Interviewer: The starting design is an antibody Fv against an OB-fold nucleic acid binding domain-containing protein from Actinomycetota.

Target: MGIRNMVKGLKTPVDELDRQRVQGRFEPHREGRVALSECPLRQKVEVIGEVSRMRVVPRAGCPSLEIVVSDGSGEATAVFHGRRRIKGIGPGQAIALCGVARQSNGRMVFLNPAYTLLA

Starting design: VH: QVQLQQSGAELAKPGASVNLSCKASGYTFTDDFMHWVKQRPGQGLEWIGYIQLGFGDISYNQQFKDKATLTADKSSSTAYMQLSRLTYEDSSVYYCARAYLPDPGLADGLAVWGTGTTVTVSS VL: DVLMTQIPLSLPVSLGDQASISCRSSQNLLYPKGNNYLEWYLQKPGQSPKLLIYKGSNRLSGVPDRFSGSGSGTDFTLKISRVEAEDLGVYYCFQTLNEPDTFGSGTKLEIK

Predicted complex (target, then binder):
């Protein structure tokens, strides 16, 4: 595991080391999957990465769970309606997403994708 | 092949609501998107939003977020748009449209359009 | 929102002329793997819009080869090498990279 503590102002070098670690984790395992930096929009794809951060965002009285998935080449957010948490999903968890990506304000989003937790 | 049949013309008073329908035929229901587009008389095209047919997830243009409500019925292959609190500015032709390209690399583009539904808001 | 600017707004032609329509995006529409999320539509009078070009330069099956799309990033051009009567109408560019999806204002191709 890379360095997680950024309070001492070393964010940039640690962030690059973490990005390289994540890229190395998933690059050899593309296997018909698409790198996030090259993920086409508005067509069904499968992507793989690890959960880097999570939050719950309220929408019209219901929670939506947002998870950010990174493969070292890029990021995407998976949004799950009606949930505050999903068993087995937390930071560092490897996950495959299958669905259609779209982009809003420069941010790539998968709405309610199918997912598979990976070891 | 794939066709989109839209409901008939609507005449409504200011403040009322109307429901527009768009029935798809000639295809198997998929995870694709049904888009809605507005065109005022003599004006250009405005993108309203889409609904993802499989999950019912929706994206709205912010201009229409409080005006349009998109729904779909997978069992009848029909998408719906409700327009609420109608004003004279809502008088337009409303189109539904979707992609049908079979190649995943060619899955974008609105290749199939309905014939449009004219909504007239008049006192 | 991505602003799409079309020039000219009106393009009078004689049949057989070459026509050229410009579309400029306020944001870069080029995406990895060389995809430009830019489409061209023709709307003939009294009809629904029809897709002509997708991903900046690809003709939809059945579109005559006298139509060609070119450009990348922020600047795109639709050319018609020999205008025919069936080509008259309003042409729209349309971006689908960043929601909300946005149309250009339109270019009316009409007889001089």
């Amino acid at each position: 595991m890379g360095i997680r503590n950024m309070v001492k102002g070393l964010k940039t070098p640690v962030d690059e080391l973490d990005r390289q670690r994540v890229q190395g984790r998933f690059e050899p395992h593309r296997e018909g999957r698409v790198a996030l930096s090259e993920c086409p929009l508005r067509q069904k794809v499968e992507v793989i990465g690890e959960v880097s951060r999570m939050r719950v965002v309220p929408r019209a009285g219901c929670p939506s769970l947002e998870i950010v998935v990174s493969d070292g080449s890029g990021e995407a957010t998976a949004v799950f309606h009606g949930r505050r948490r999903i068993k087995g999903i937390g930071p560092g968890q490897a996950i495959a997403l299958c669905g259609v990506a779209r982009q809003s304000n420069g941010r790539m989003v998968f709405l309610n994708p199918a997912y598979t937790l990976l070891a | 092949q794939v066709q989109l049949q839209q409901s008939g013309a609507e005449l409504a008073k200011p403040g009322a609501s109307v429901n527009l329908s768009c029935k798809a035929s000639g295809y198997t229901f998929t995870d694709d998107f049904m888009h809605w587009v507005k065109q005022r008389p003599g004006q250009g095209l405005e993108w309203i939003g889409y609904i993802q047919l499989g999950f019912g997830d929706i994206s709205y243009n912010q201009q229409f977020k409080d005006k349009a409500t998109l729904t779909a019925d997978k069992s009848s292959s029909t998408a719906y748009m409700q327009l609420s609190r109608l004003t004279y500015e809502d008088s337009s032709v409303y189109y539904c449209a979707r992609a049908y390209l079979p190649d995943p690399g060619l899955a974008d583009g609105l290749a199939v359009w309905g014939t449009g539904t004219t909504v007239t808001v008049s006192s | 929102d991505v602003l799409m600017t079309q020039i000219p707004l009106s393009l009078p032609v004689s049949l057989g002329d070459q026509a050229s329509i410009s579309c400029r995006s306020s944001q870069n529409l080029l995406y990895p793997k060389g995809n430009n999320y830019l489409e061209w539509y023709l709307q003939k009078p009294g009809q629904s819009p029809k897709l002509l070009i997708y991903k900046g330069s690809n003709r939809l099956s059945g579109v005559p080869d006298r139509f060609s799309g070119s450009g990348s990033g922020t600047d795109f051009t639709l050319k018609i090498s020999r205008v025919e009567a069936e080509d008259l109408g309003v042409y729209y560019c349309f971006q689908t990279l960043n929601e909300p999806d946005t149309f250009g204002s339109g270019t009316k191709l009409e007889i001089k």

How does it sit?

Designer: All structures and outcomes here are computed predictions, so real binding may differ. Numbering is sequential along each chain; binder residues carry VH or VL, and the rest are the target's.

CDR-L1 lies along the target loop from Ser37 to Leu41. In CDR-L3, VL Asn98 hydrogen-bonds to Gln103 and the Gly106 backbone, while VL Glu99 and VL Asp101 form salt bridges with Arg102 and Arg42, respectively. VH Phe33 rests on Val100, and CDR-H2 reaches Leu111 and Asn112.

Interviewer: Does VH p.Asp57Ala make this a better binder?

Designer: Yes, it's predicted to. This CDR-H2 aspartate lies against Leu111 and Asn112, hydrogen-bonding to the latter. Alanine has no lasting contact here, but VH Phe33 and VH Tyr50 now meet Arg42, and VH Phe55 meets Gly99. Removing a charge that is costly to bury may let the neighbours settle closer. This mutant becomes the baseline.

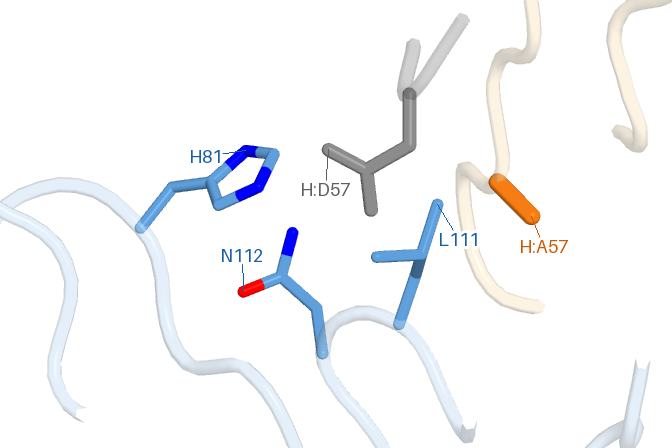
VH p.Asp57Ala, with the old side chain gray, the new one orange, and target His81, Leu111 and Asn112 blue. The close-ups each come from a single predicted structure, whose polar contacts are dashed; the discussion ignores those that don't recur across predictions.

Interviewer: How's binding affected by VL p.Leu97Gly?

Designer: Negatively, in the prediction. Either residue only grazes Leu41 and Gln103, but VL Asn98 loses its hydrogen bonds to Gln103 and Gly106. VL Tyr31 also loses its bond to the Cys39 backbone, while gaining contact with Gln103. Glycine may leave CDR-L3 too flexible, and the baseline keeps leucine.

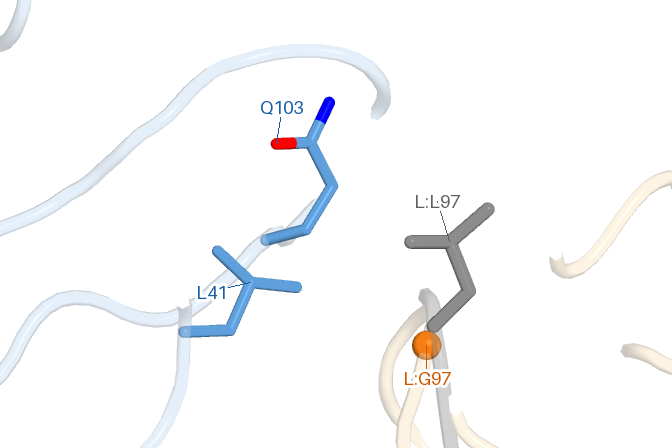
VL p.Leu97Gly beside target Leu41 and Gln103.

Interviewer: Do VH p.Gln52Tyr, VH p.Gly54Glu and VL p.Asn98Asp together render the binder less effective?

Designer: No, more effective, as modelled. In CDR-H2, VH Tyr52 rests on Val100, which glutamine only brushes, and VH Glu54 forms a salt bridge with Lys44 where glycine has no stable contact. VL Asp98 keeps asparagine's hydrogen bonds to Gln103 and the Asn105 and Gly106 backbone, and nestles against Gln103 and Ser104. Elsewhere, VH Phe55 gains Pro113, while VL Glu99 loses a backbone hydrogen bond with Ser104. The mutations enter the baseline together, so none can be credited alone.

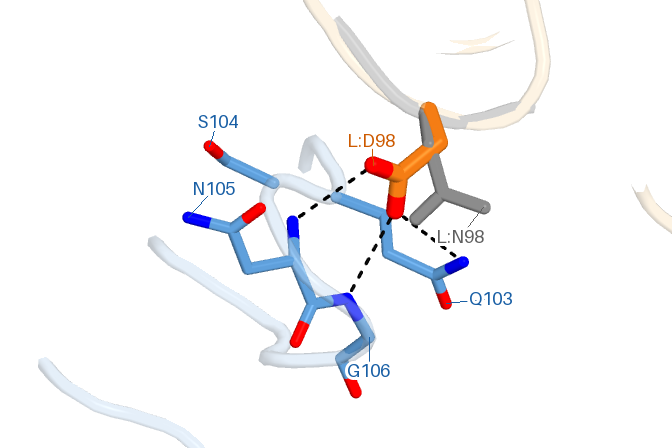
VL p.Asn98Asp with target Gln103, Ser104, Asn105 and Gly106.

Interviewer: Does VL p.Asp98Leu make it a better binder?

Designer: No, a far worse one is predicted. Leucine's side chain cannot hydrogen-bond, and aspartate's network dwindles to a faint touch on Gln103. The backbone pairing between VL Glu99 and Gln103 goes too. This stretch of the target seems to need a polar partner, and aspartate stays.

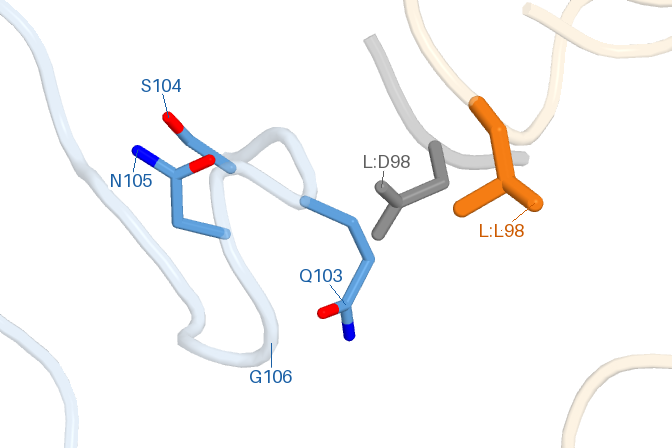
VL p.Asp98Leu beside target Gln103 through Gly106.

Interviewer: How's binding affected by VH p.Ala107Pro?

Designer: It isn't, really, according to the prediction. Proline gives up this CDR-H3 alanine's contact with Gln43, and VH Phe55 comes off Pro113. Neither contact appears essential. The baseline is unchanged.

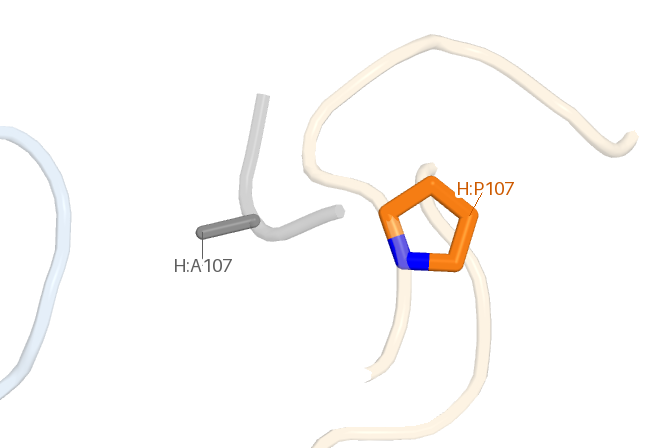
VH p.Ala107Pro, with the old binder laid onto the new pose and no target residue near enough to draw.

Interviewer: Does VH p.Ala57Ser render the binder less effective?

Designer: No; it's expected to be about equally effective. In the current baseline, alanine sits against Leu111, which serine only skims. Both are small and uncharged, which may be what matters here, given the aspartate result. Alanine is retained.

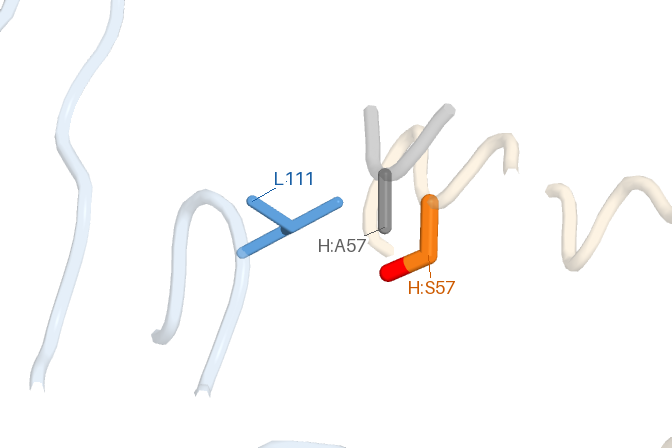
VH p.Ala57Ser next to target Leu111.

Interviewer: Does VH p.Phe55Leu make this a better binder?

Designer: No, predicted binding is much the same. The CDR-H2 ring covers Cys98, Gly99, Val100 and Pro113, whereas leucine lightly touches Leu111, Asn112 and Pro113. The contacts don't explain why losing that packing costs so little. Phenylalanine stays.

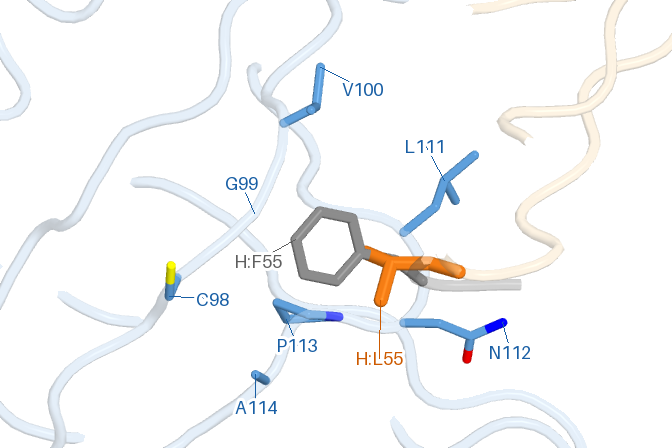
VH p.Phe55Leu with target Cys98 through Val100 and Leu111 through Ala114.

Interviewer: How's binding affected by VL p.Glu99Asp?

Designer: Hardly at all, as computed. The shorter acid keeps the Arg102 salt bridge and the backbone pairing with Gln103. It loses glutamate's bridge to Arg42 and its packing against Arg102, while VL Tyr37 gains contact with Arg42 and VL Leu97 with Gln103. Either acid seems to serve, and the baseline keeps glutamate.

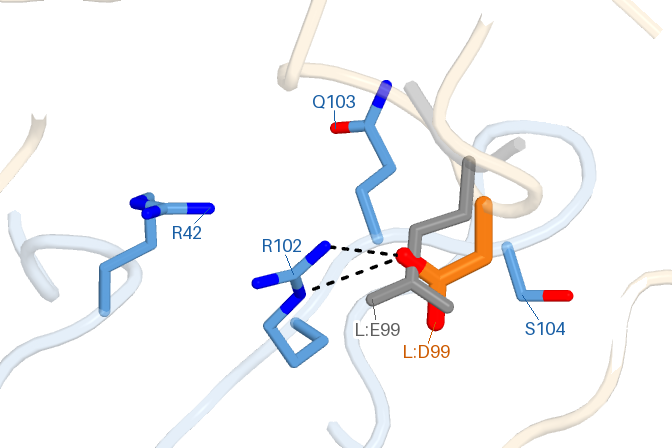
VL p.Glu99Asp among target Arg42, Arg102, Gln103 and Ser104.

Interviewer: Does VH p.Phe55His render the binder less effective?

Designer: Yes, less effective in the prediction. Histidine leaves phenylalanine's largely nonpolar patch to lie against Asn112 and hydrogen-bond to its backbone. The salt bridge from VH Glu54 to Lys44 also breaks. Since leucine sheds packing without a clear penalty, the cost may come from the polar ring repositioning the loop and losing that bridge. The mutation isn't kept.

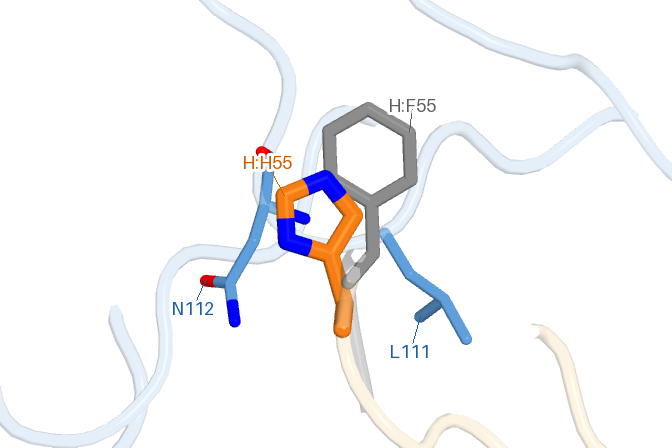
VH p.Phe55His near target Leu111 and Asn112, with the old binder laid onto the new pose.

Interviewer: Does VH p.Tyr52Leu make it a better binder?

Designer: No, it's modelled as essentially no different. Leucine rests on Val100 as tyrosine does, though VH Phe55 loses Pro113. Nonpolar bulk appears sufficient against this valine, with no need for a ring or hydroxyl. Tyrosine remains.

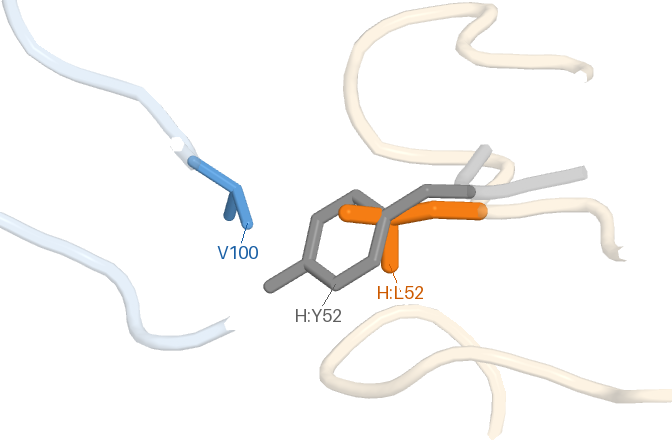
VH p.Tyr52Leu beside target Val100.

Interviewer: How's binding affected by VH p.Tyr50Met?

Designer: Very little change is expected. In this baseline, the CDR-H2 tyrosine only brushes Arg42, Arg102 and Leu111. Methionine lies against Arg42, VH Ser59 gains a hydrogen bond to Arg102, and VL Thr96 gains a backbone hydrogen bond with Arg42, while VH Phe55 leaves Pro113. New contacts don't necessarily add up to an improvement, and the baseline stands.

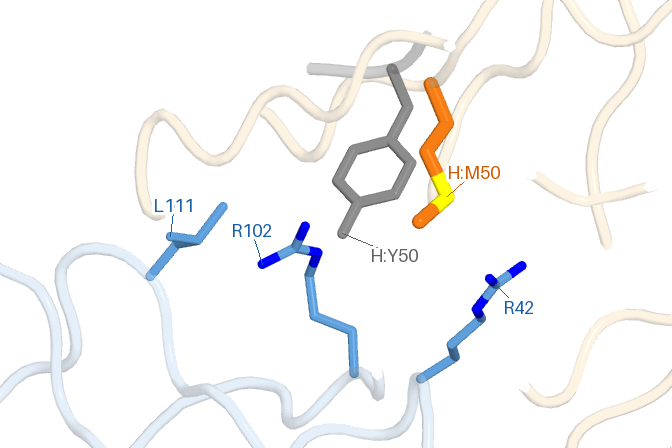
VH p.Tyr50Met with target Arg42, Arg102 and Leu111.

Interviewer: Does VL p.Asp98Thr render the binder less effective?

Designer: Yes, far less effective, by prediction. Threonine scarcely reaches Gln103 and reproduces none of aspartate's hydrogen bonds. VL Glu99 loses its backbone pairing with Gln103, and VH Phe55 its contact with Pro113. Polarity alone seems insufficient: the short, branched side chain probably lacks the reach and geometry that aspartate and asparagine share. Aspartate stays.

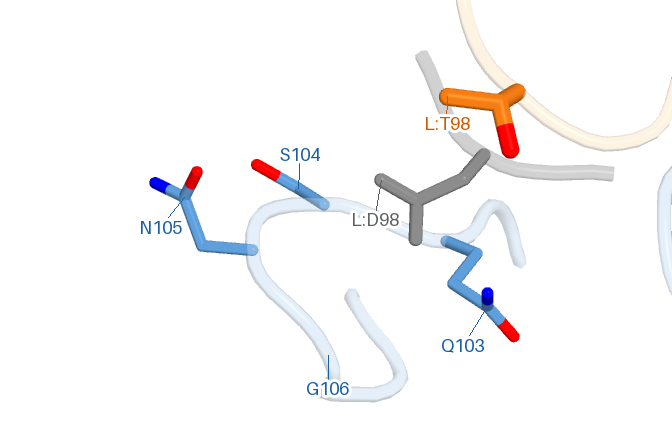
VL p.Asp98Thr alongside target Gln103 through Gly106.

Interviewer: Does VL p.Asp98Tyr make this a better binder?

Designer: No, a much worse one, as modelled. Tyrosine holds no stable contact in place of aspartate's network, and the backbone pairing between VL Glu99 and Gln103 disappears again. A new backbone hydrogen bond between VL Thr96 and Arg42 doesn't compensate. The ring is probably too large to fit as aspartate does, and the baseline is unchanged.

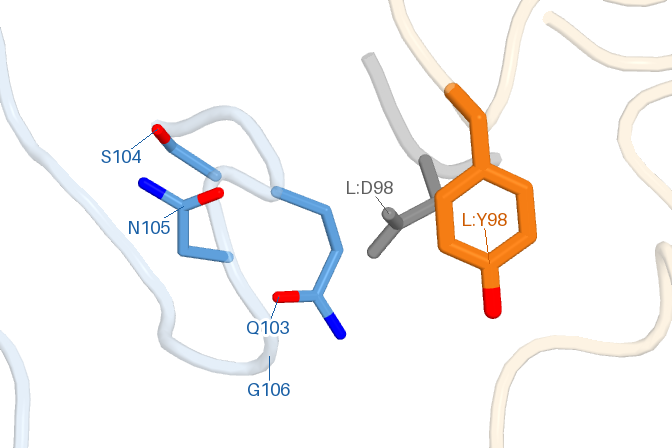
VL p.Asp98Tyr with target Gln103 through Gly106.

Interviewer: How's binding affected by VL p.Tyr37Leu?

Designer: Positively, the prediction says. This CDR-L1 tyrosine lies against Leu41, while its replacement makes only glancing contact there, so the contacts don't account for the gain. A smaller side chain might let the surrounding loops sit more comfortably. The mutation joins the baseline.

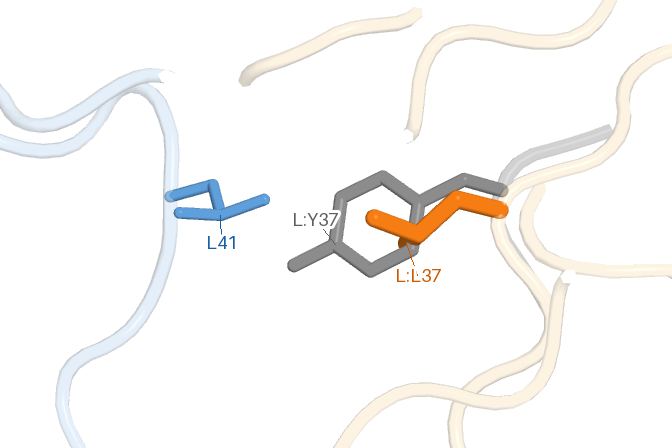
VL p.Tyr37Leu next to target Leu41.

Interviewer: Which design comes out best overall?

Designer: The one carrying VH p.Gln52Tyr, p.Gly54Glu and p.Asp57Ala with VL p.Tyr37Leu and p.Asn98Asp. It's predicted to be far better than the start, and its interface is modelled with confidence.

Its sequence: VH: QVQLQQSGAELAKPGASVNLSCKASGYTFTDDFMHWVKQRPGQGLEWIGYIYLEFGAISYNQQFKDKATLTADKSSSTAYMQLSRLTYEDSSVYYCARAYLPDPGLADGLAVWGTGTTVTVSS VL: DVLMTQIPLSLPVSLGDQASISCRSSQNLLYPKGNNLLEWYLQKPGQSPKLLIYKGSNRLSGVPDRFSGSGSGTDFTLKISRVEAEDLGVYYCFQTLDEPDTFGSGTKLEIK

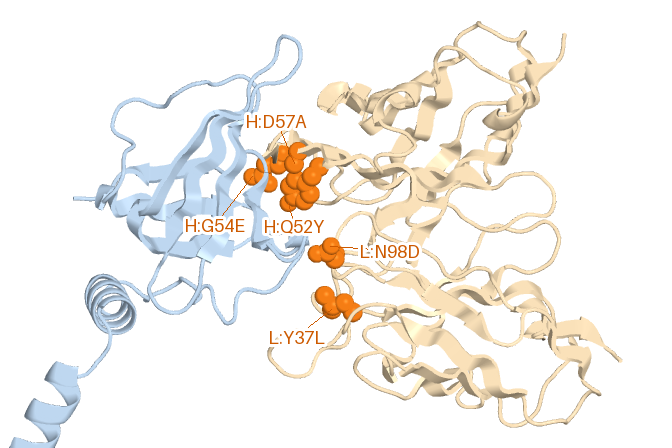
The whole final complex, with the target pale blue, the binder pale orange, and side chains that differ from the start as orange spheres.

Interviewer: What does this target want from a binder?

Designer: Most clearly, the predictions favor aspartate at VL position 98, hydrogen-bonding to Gln103 and the Asn105 and Gly106 backbone. Asparagine makes similar bonds. They also favor complementary charges: VL Glu99, or aspartate there, facing Arg102; VL Asp101 and VH Asp108 facing Arg42; VH Glu54 facing Lys44; and VL Lys33 facing Glu38. Most of those pairs aren't tested individually.

Around Val100, the favored design offers nonpolar surface from VH Phe33, VH Tyr52 and VH Phe55, with leucine tolerated at either of the latter two. A small, uncharged residue suits VH position 57, and leucine is preferred to tyrosine at VL position 37.

The predictions argue against aspartate at VH position 57, histidine at VH position 55 and glycine at VL position 97, and most strongly against leucine, threonine or tyrosine at VL position 98.